A binder for this site on peptide deformylase from Bacillota faces an awkward chemical problem. The surface is largely loops, rich in acidic side chains and exposed backbone, with only scattered hydrophobic patches. Any polar group the binder covers loses its water and needs a new partner.

Target sequence: MAIRSIRKIGDSILEKKCKEIKEMTDKTRDLIQDMFETMYDANGVGLAAPQVGILKQLFVVDIGDGVRYVCINPKIEAVGEEEQCGEEGCLSVPGKEGKVTRPMNIHLEALDQNMEPFSLDASGFLARAFCHEYDHLQGVLYTEKVEGDLEDVQYEELEEEEMI

Starting minibinder, 79 residues: SPFEKLIKKFEEIMLDLIRKGKEERFVQYIQRLRKLAFRFKDSEEFKSLLRELIEILIENIEDKESNAVKALKFLYSQL

All structures and binding effects here are computed rather than measured, and may be mistaken. Each mutant is made from, and compared with, the current lead, initially the starting design. Edited residues belong to the binder, and their contact partners to the target.

## Positions 22, 25 and 39

What happens with Lys22 to Leu, Arg25 to Met and Arg39 to Val?

Result: Computed binding drops sharply, and the mutant cannot be placed reliably on the target. Loop residue Lys22 forms salt bridges with target Glu87 and Glu97, which leucine cannot replace. Removing three positive charges against an acidic surface is a plausible cause, though no single edit can be blamed.

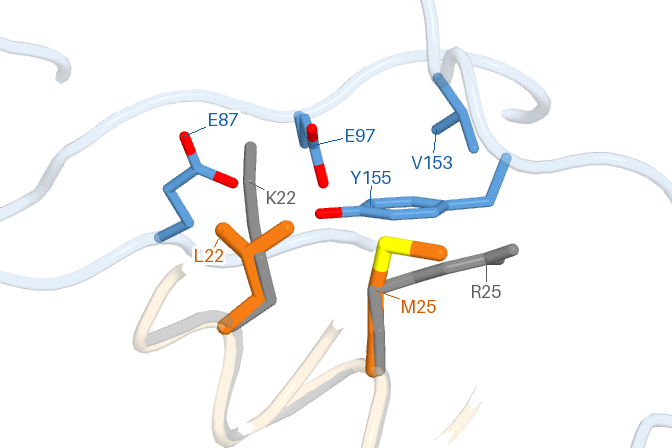
Lys22 to Leu and Arg25 to Met, overlaid on the earlier pose, with old side chains gray, new ones orange, and target Glu87, Glu97, Val153 and Tyr155 blue. Here and below, any dashes link polar atoms that lie close in one sampled model; the text counts only contacts that most of the models share.

## Leucine at 71

How does Ala71 to Leu, in helix 4, fare?

Result: It is predicted to be deleterious. Alanine rests against target Gly64, while leucine also reaches Ile63 and Asp65. However, binder Gln31 and Asn67 each lose a hydrogen bond to the target backbone, suggesting that the bulk displaces neighboring contacts.

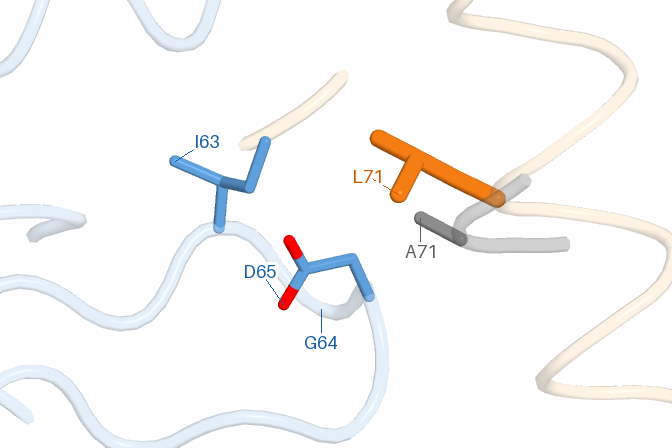
Ala71 to Leu beside target Ile63, Gly64 and Asp65.

## Positions 25, 34 and 71

What about Arg25 to Ile, Arg34 to Thr and Ala71 to Ser?

Result: The combination is predicted to be strongly deleterious, and no dependable complex emerges. Giving up the salt bridge from Arg34 to target Asp62 may matter, as may changing the side chain against Val153 and Tyr155, but the effects cannot be separated.

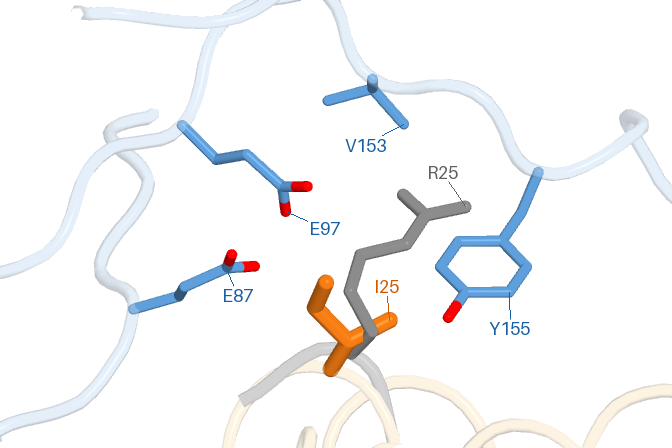
Arg25 to Ile, overlaid on the earlier pose, near target Glu87, Glu97, Val153 and Tyr155.

## Histidine at 71

What does Ala71 to His do?

Result: Computed binding goes far down, leaving the binder's position uncertain. Together with the leucine mutant, this suggests little room against target Gly64.

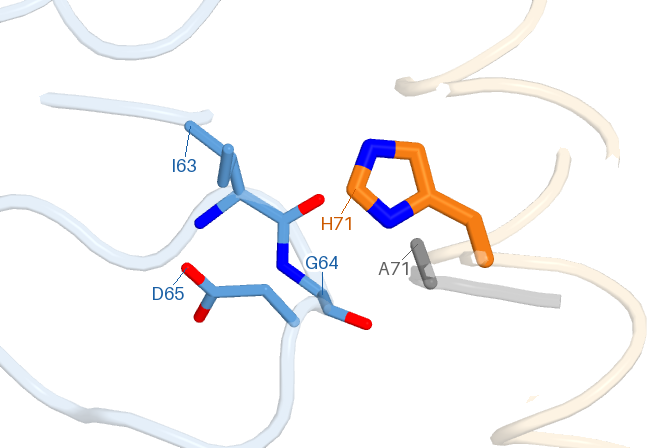
Ala71 to His with target Ile63, Gly64 and Asp65.

## Glutamine at 25

How does Arg25 to Gln, in helix 2, compare?

Result: The edit is predicted to be neutral. Glutamine stays against target Val153 and trades contact with Tyr155 for a hydrogen bond to Glu97, so this positive charge appears dispensable.

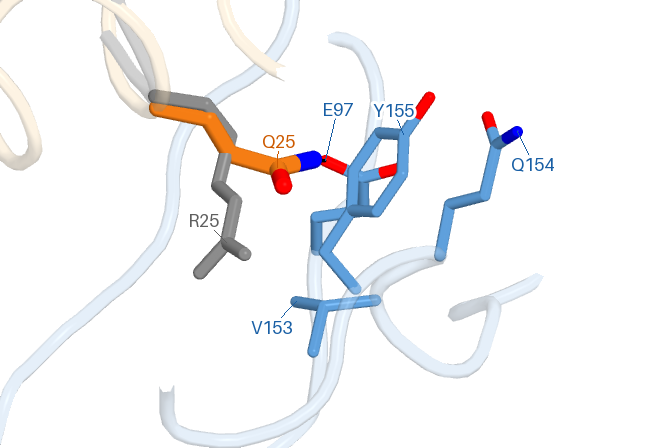
Arg25 to Gln near target Glu97, Val153 and Tyr155.

## Positions 6, 28 and 31

What follows from Leu6 to Arg, Gln28 to Phe and Gln31 to Ile?

Result: Computed binding falls steeply. Arg6 gains a salt bridge to target Glu162, and Phe28 meets Val45 and Phe125. Ile31, however, cannot reproduce glutamine's hydrogen bonds to the backbone of Gly44 and Asp62, a loss that may outweigh those gains.

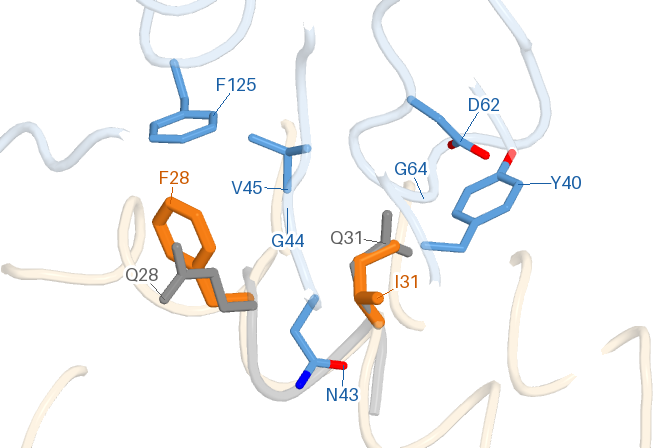
Gln31 to Ile and Gln28 to Phe among target Gly44, Val45, Asp62 and Phe125.

## Histidine at 24

What is the effect of Glu24 to His, early in helix 2?

Result: It is predicted to be beneficial, and this mutant becomes the current lead. Histidine keeps the hydrogen bond to the backbone of target Gly89 and the contact with Phe125, but leaves Glu88. The gain may come from removing a negative charge beside acidic residues, since no new contact explains it.

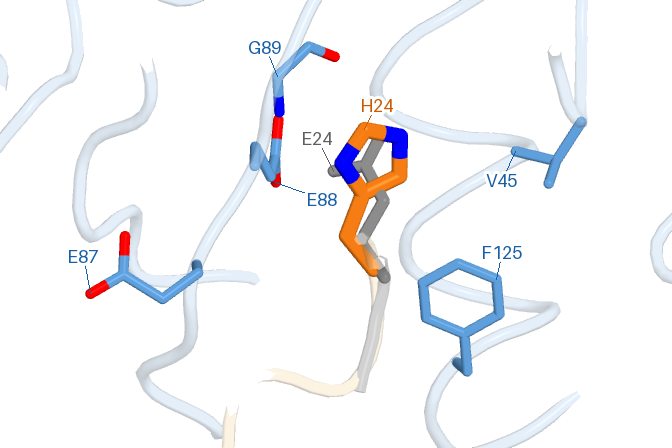
Glu24 to His beside target Glu87, Glu88, Gly89 and Phe125.

## Glycine at 28

Does Gln28 to Gly, in helix 2, change anything?

Result: Computed binding goes down sharply. Either residue only grazes target Asn43, but binder His24 loses its hold on target Gly89. Glycine's flexibility may unsettle the helix that positions these contacts.

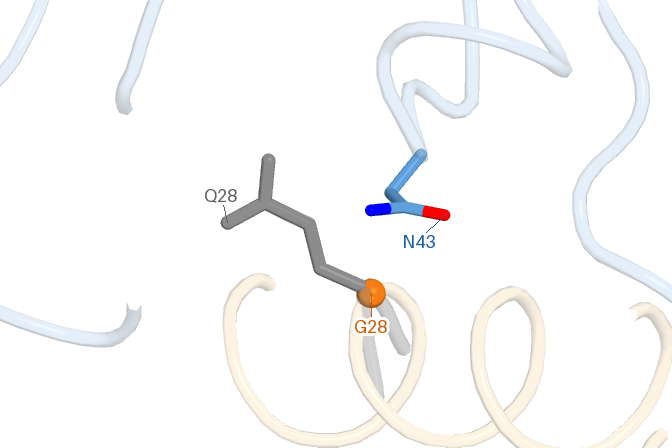
Gln28 to Gly near target Asn43.

## Positions 5, 27 and 36

What happens with Lys5 to Arg, Val27 to His and Leu36 to Asn?

Result: Computed binding goes up substantially, and all three edits pass into the current lead. In helix 2, His27 retains valine's contacts with target Ile63 and Phe125, drops Val45, and adds a hydrogen bond to the Ile63 backbone. Asn36 hydrogen-bonds to Glu161, where leucine has no lasting partner. Arg5, in helix 1, merely brushes Glu160. The new hydrogen bonds are a likely explanation, although none of these edits is tested alone.

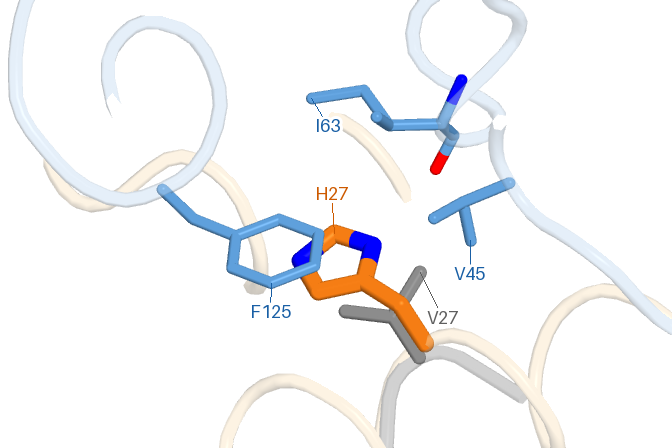
Val27 to His with target Val45, Ile63 and Phe125.

## Tryptophan at 32

How does Arg32 to Trp, in helix 2, fare?

Result: This edit is predicted to be deleterious. Tryptophan still lies against target Asn43 and Leu158, but lacks arginine's salt bridge to Glu161 and hydrogen bond to the Glu156 backbone. Packing alone seems insufficient here.

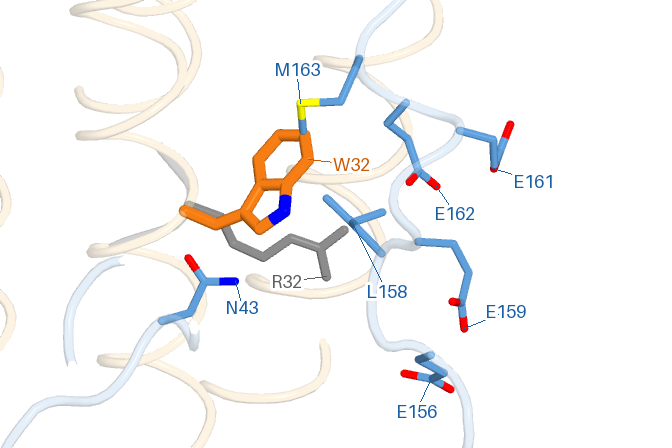
Arg32 to Trp among target Asn43, Glu156, Leu158 and Glu161.

## Glutamate at 31

What does Gln31 to Glu do?

Result: A large fall in computed binding follows. Glutamate touches target Tyr40 and Asn43, but the hydrogen bonds to the Gly44 and Asp62 backbone disappear. Though similar in shape to glutamine, its side chain has no donor and is probably repelled by Asp62.

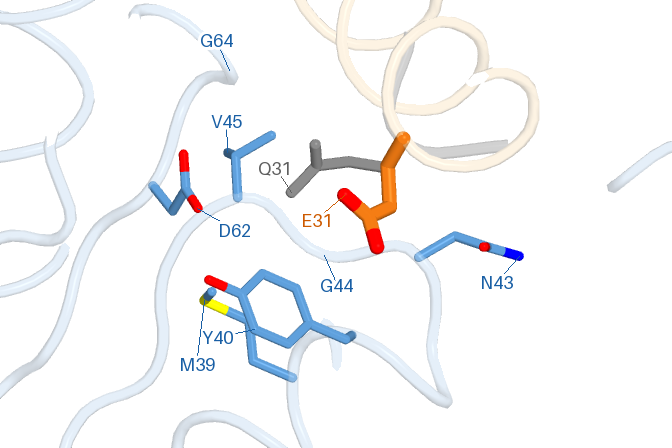
Gln31 to Glu near target Tyr40, Asn43, Gly44 and Asp62.

## Arginine at 28

And Gln28 to Arg?

Result: Computed binding goes down. Unlike the lightly engaged glutamine, arginine hydrogen-bonds to the backbone of target Ala42 and Asn43 and reaches Tyr155. Contacts around target Glu87 and Glu97 rearrange, with both gains and losses, so the cause is unclear.

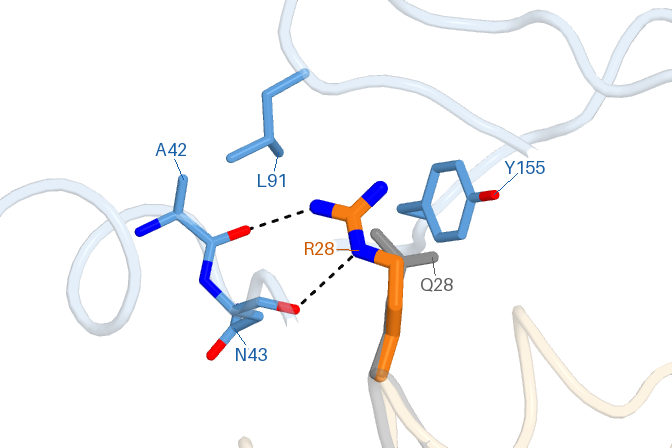
Gln28 to Arg with target Ala42, Asn43 and Tyr155.

## Threonine at 10

What comes of Phe10 to Thr, in helix 1?

Result: Computed binding holds about steady. Threonine largely gives up the ring's contact with target Leu158, perhaps offset by new hydrogen bonds from binder Lys20 and Tyr29.

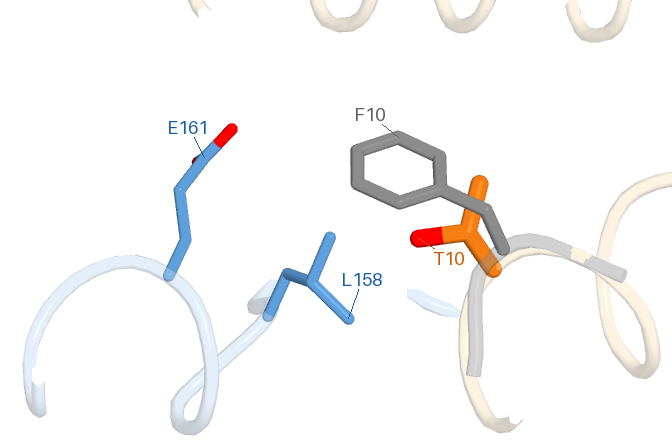
Phe10 to Thr near target Leu158 and Glu161.

## Positions 2, 24 and 74

How do Pro2 to Ser, His24 to Ser and Phe74 to Tyr perform together?

Result: They are predicted to be deleterious. Ser24 keeps target Phe125 but loses histidine's contacts with Glu87 and Gly89. Ser2 shifts from Ile164 to Met163, while Tyr74 preserves the packing against Asp65 and Gly66. Position 24 is a reasonable suspect, but helix 1 sheds contacts too.

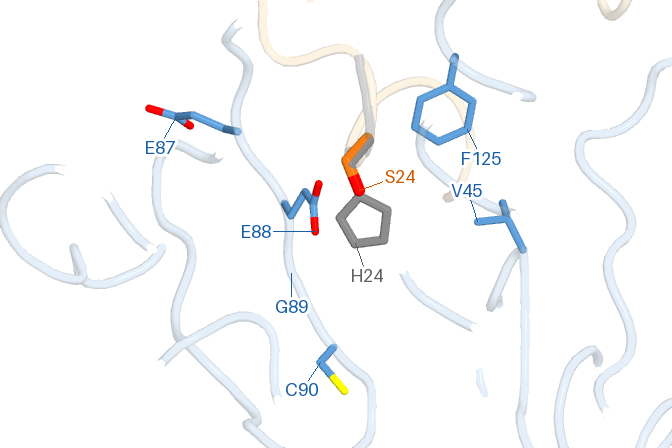
His24 to Ser beside target Glu87, Gly89 and Phe125.

## Phenylalanine at 6

What about Leu6 to Phe, in helix 1?

Result: The swap is predicted to be neutral. The ring keeps leucine's contacts with target Glu160 and Ile164 and loses Glu161, suggesting a forgiving fit.

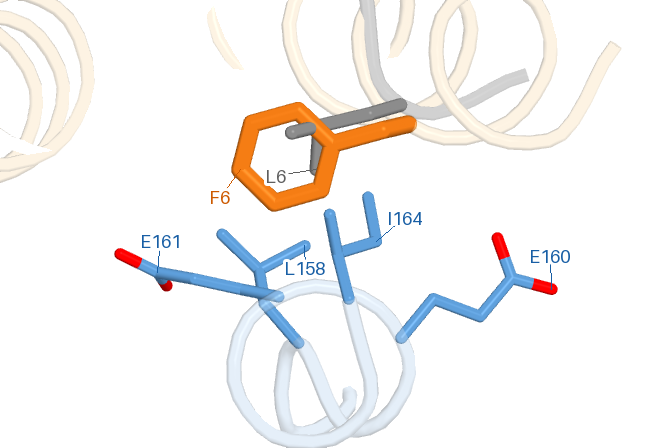
Leu6 to Phe with target Glu160, Glu161 and Ile164.

## Methionine at 3

Does Phe3 to Met make a difference?

Result: Computed binding is essentially unchanged. Methionine only skims target Ile164, where phenylalanine sits against it. Other binder residues exchange partners along the target's acidic tail, which may compensate.

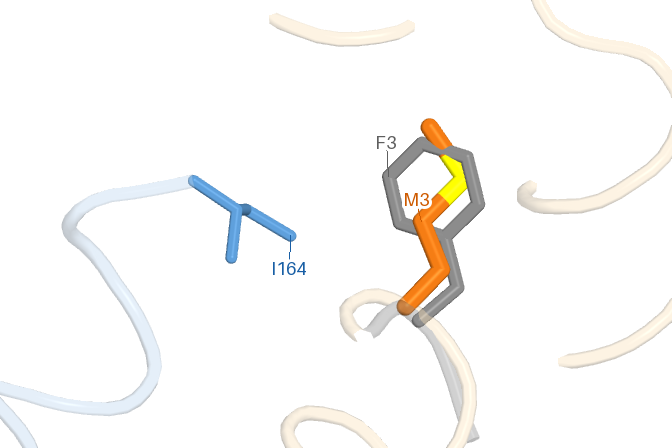
Phe3 to Met beside target Ile164.

## Positions 6, 34 and 67

What follows from Leu6 to Ala, Arg34 to Asn and Asn67 to Met?

Result: The mutant is predicted to be strongly deleterious. Ala6 retains only target Ile164, and Asn34 loses the salt bridge to Asp62. Met67, in helix 4, still meets Ile63 and Phe125, but without asparagine's hydrogen bonds to the Phe125 and Leu126 backbone. Any of these losses could contribute.

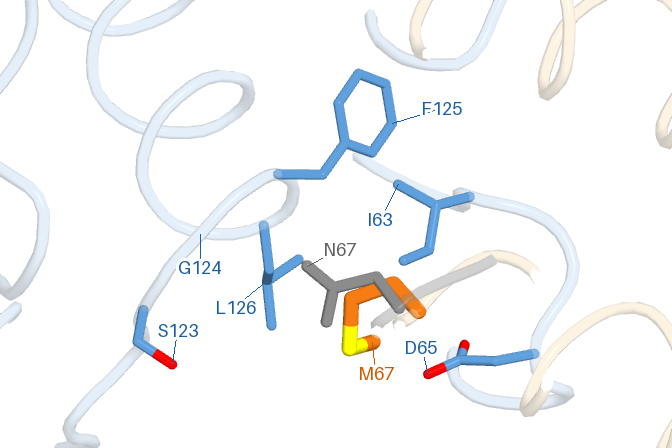
Asn67 to Met near target Ile63, Phe125 and Leu126.

## What this target wants

The best design overall carries Lys5 to Arg, Glu24 to His, Val27 to His and Leu36 to Asn, and is predicted to bind far better than the start.

Final sequence: SPFERLIKKFEEIMLDLIRKGKEHRFHQYIQRLRKNAFRFKDSEEFKSLLRELIEILIENIEDKESNAVKALKFLYSQL

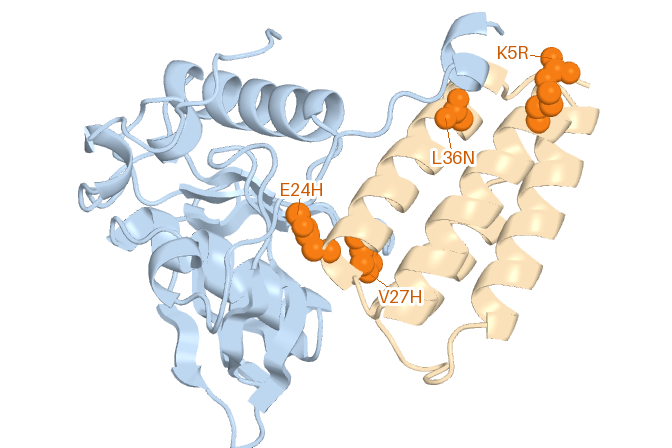
The final complex, with the target pale blue, the binder pale orange and the changed side chains as orange spheres.

The predictions favor an interface carried by helix 2, with polar side chains that reach the target's exposed backbone. Binder His24 and His27 combine such hydrogen bonds with packing against target Phe125, and position 31 favors a neutral amide. Binder Lys22, Arg32 and Arg34 pair with target carboxylates, while Asn36 and Asn67 add hydrogen bonds, though of these five only Arg32 is tested alone.

On the binder, the predictions also favor keeping alanine at 71 and glutamine at 28, while positions 3, 6, 10 and 25 tolerate some change. They argue against acidic residues at 24 and 31, bulk at 71, glycine at 28, and trading a salt bridge or hydrogen bond for hydrophobic contact alone.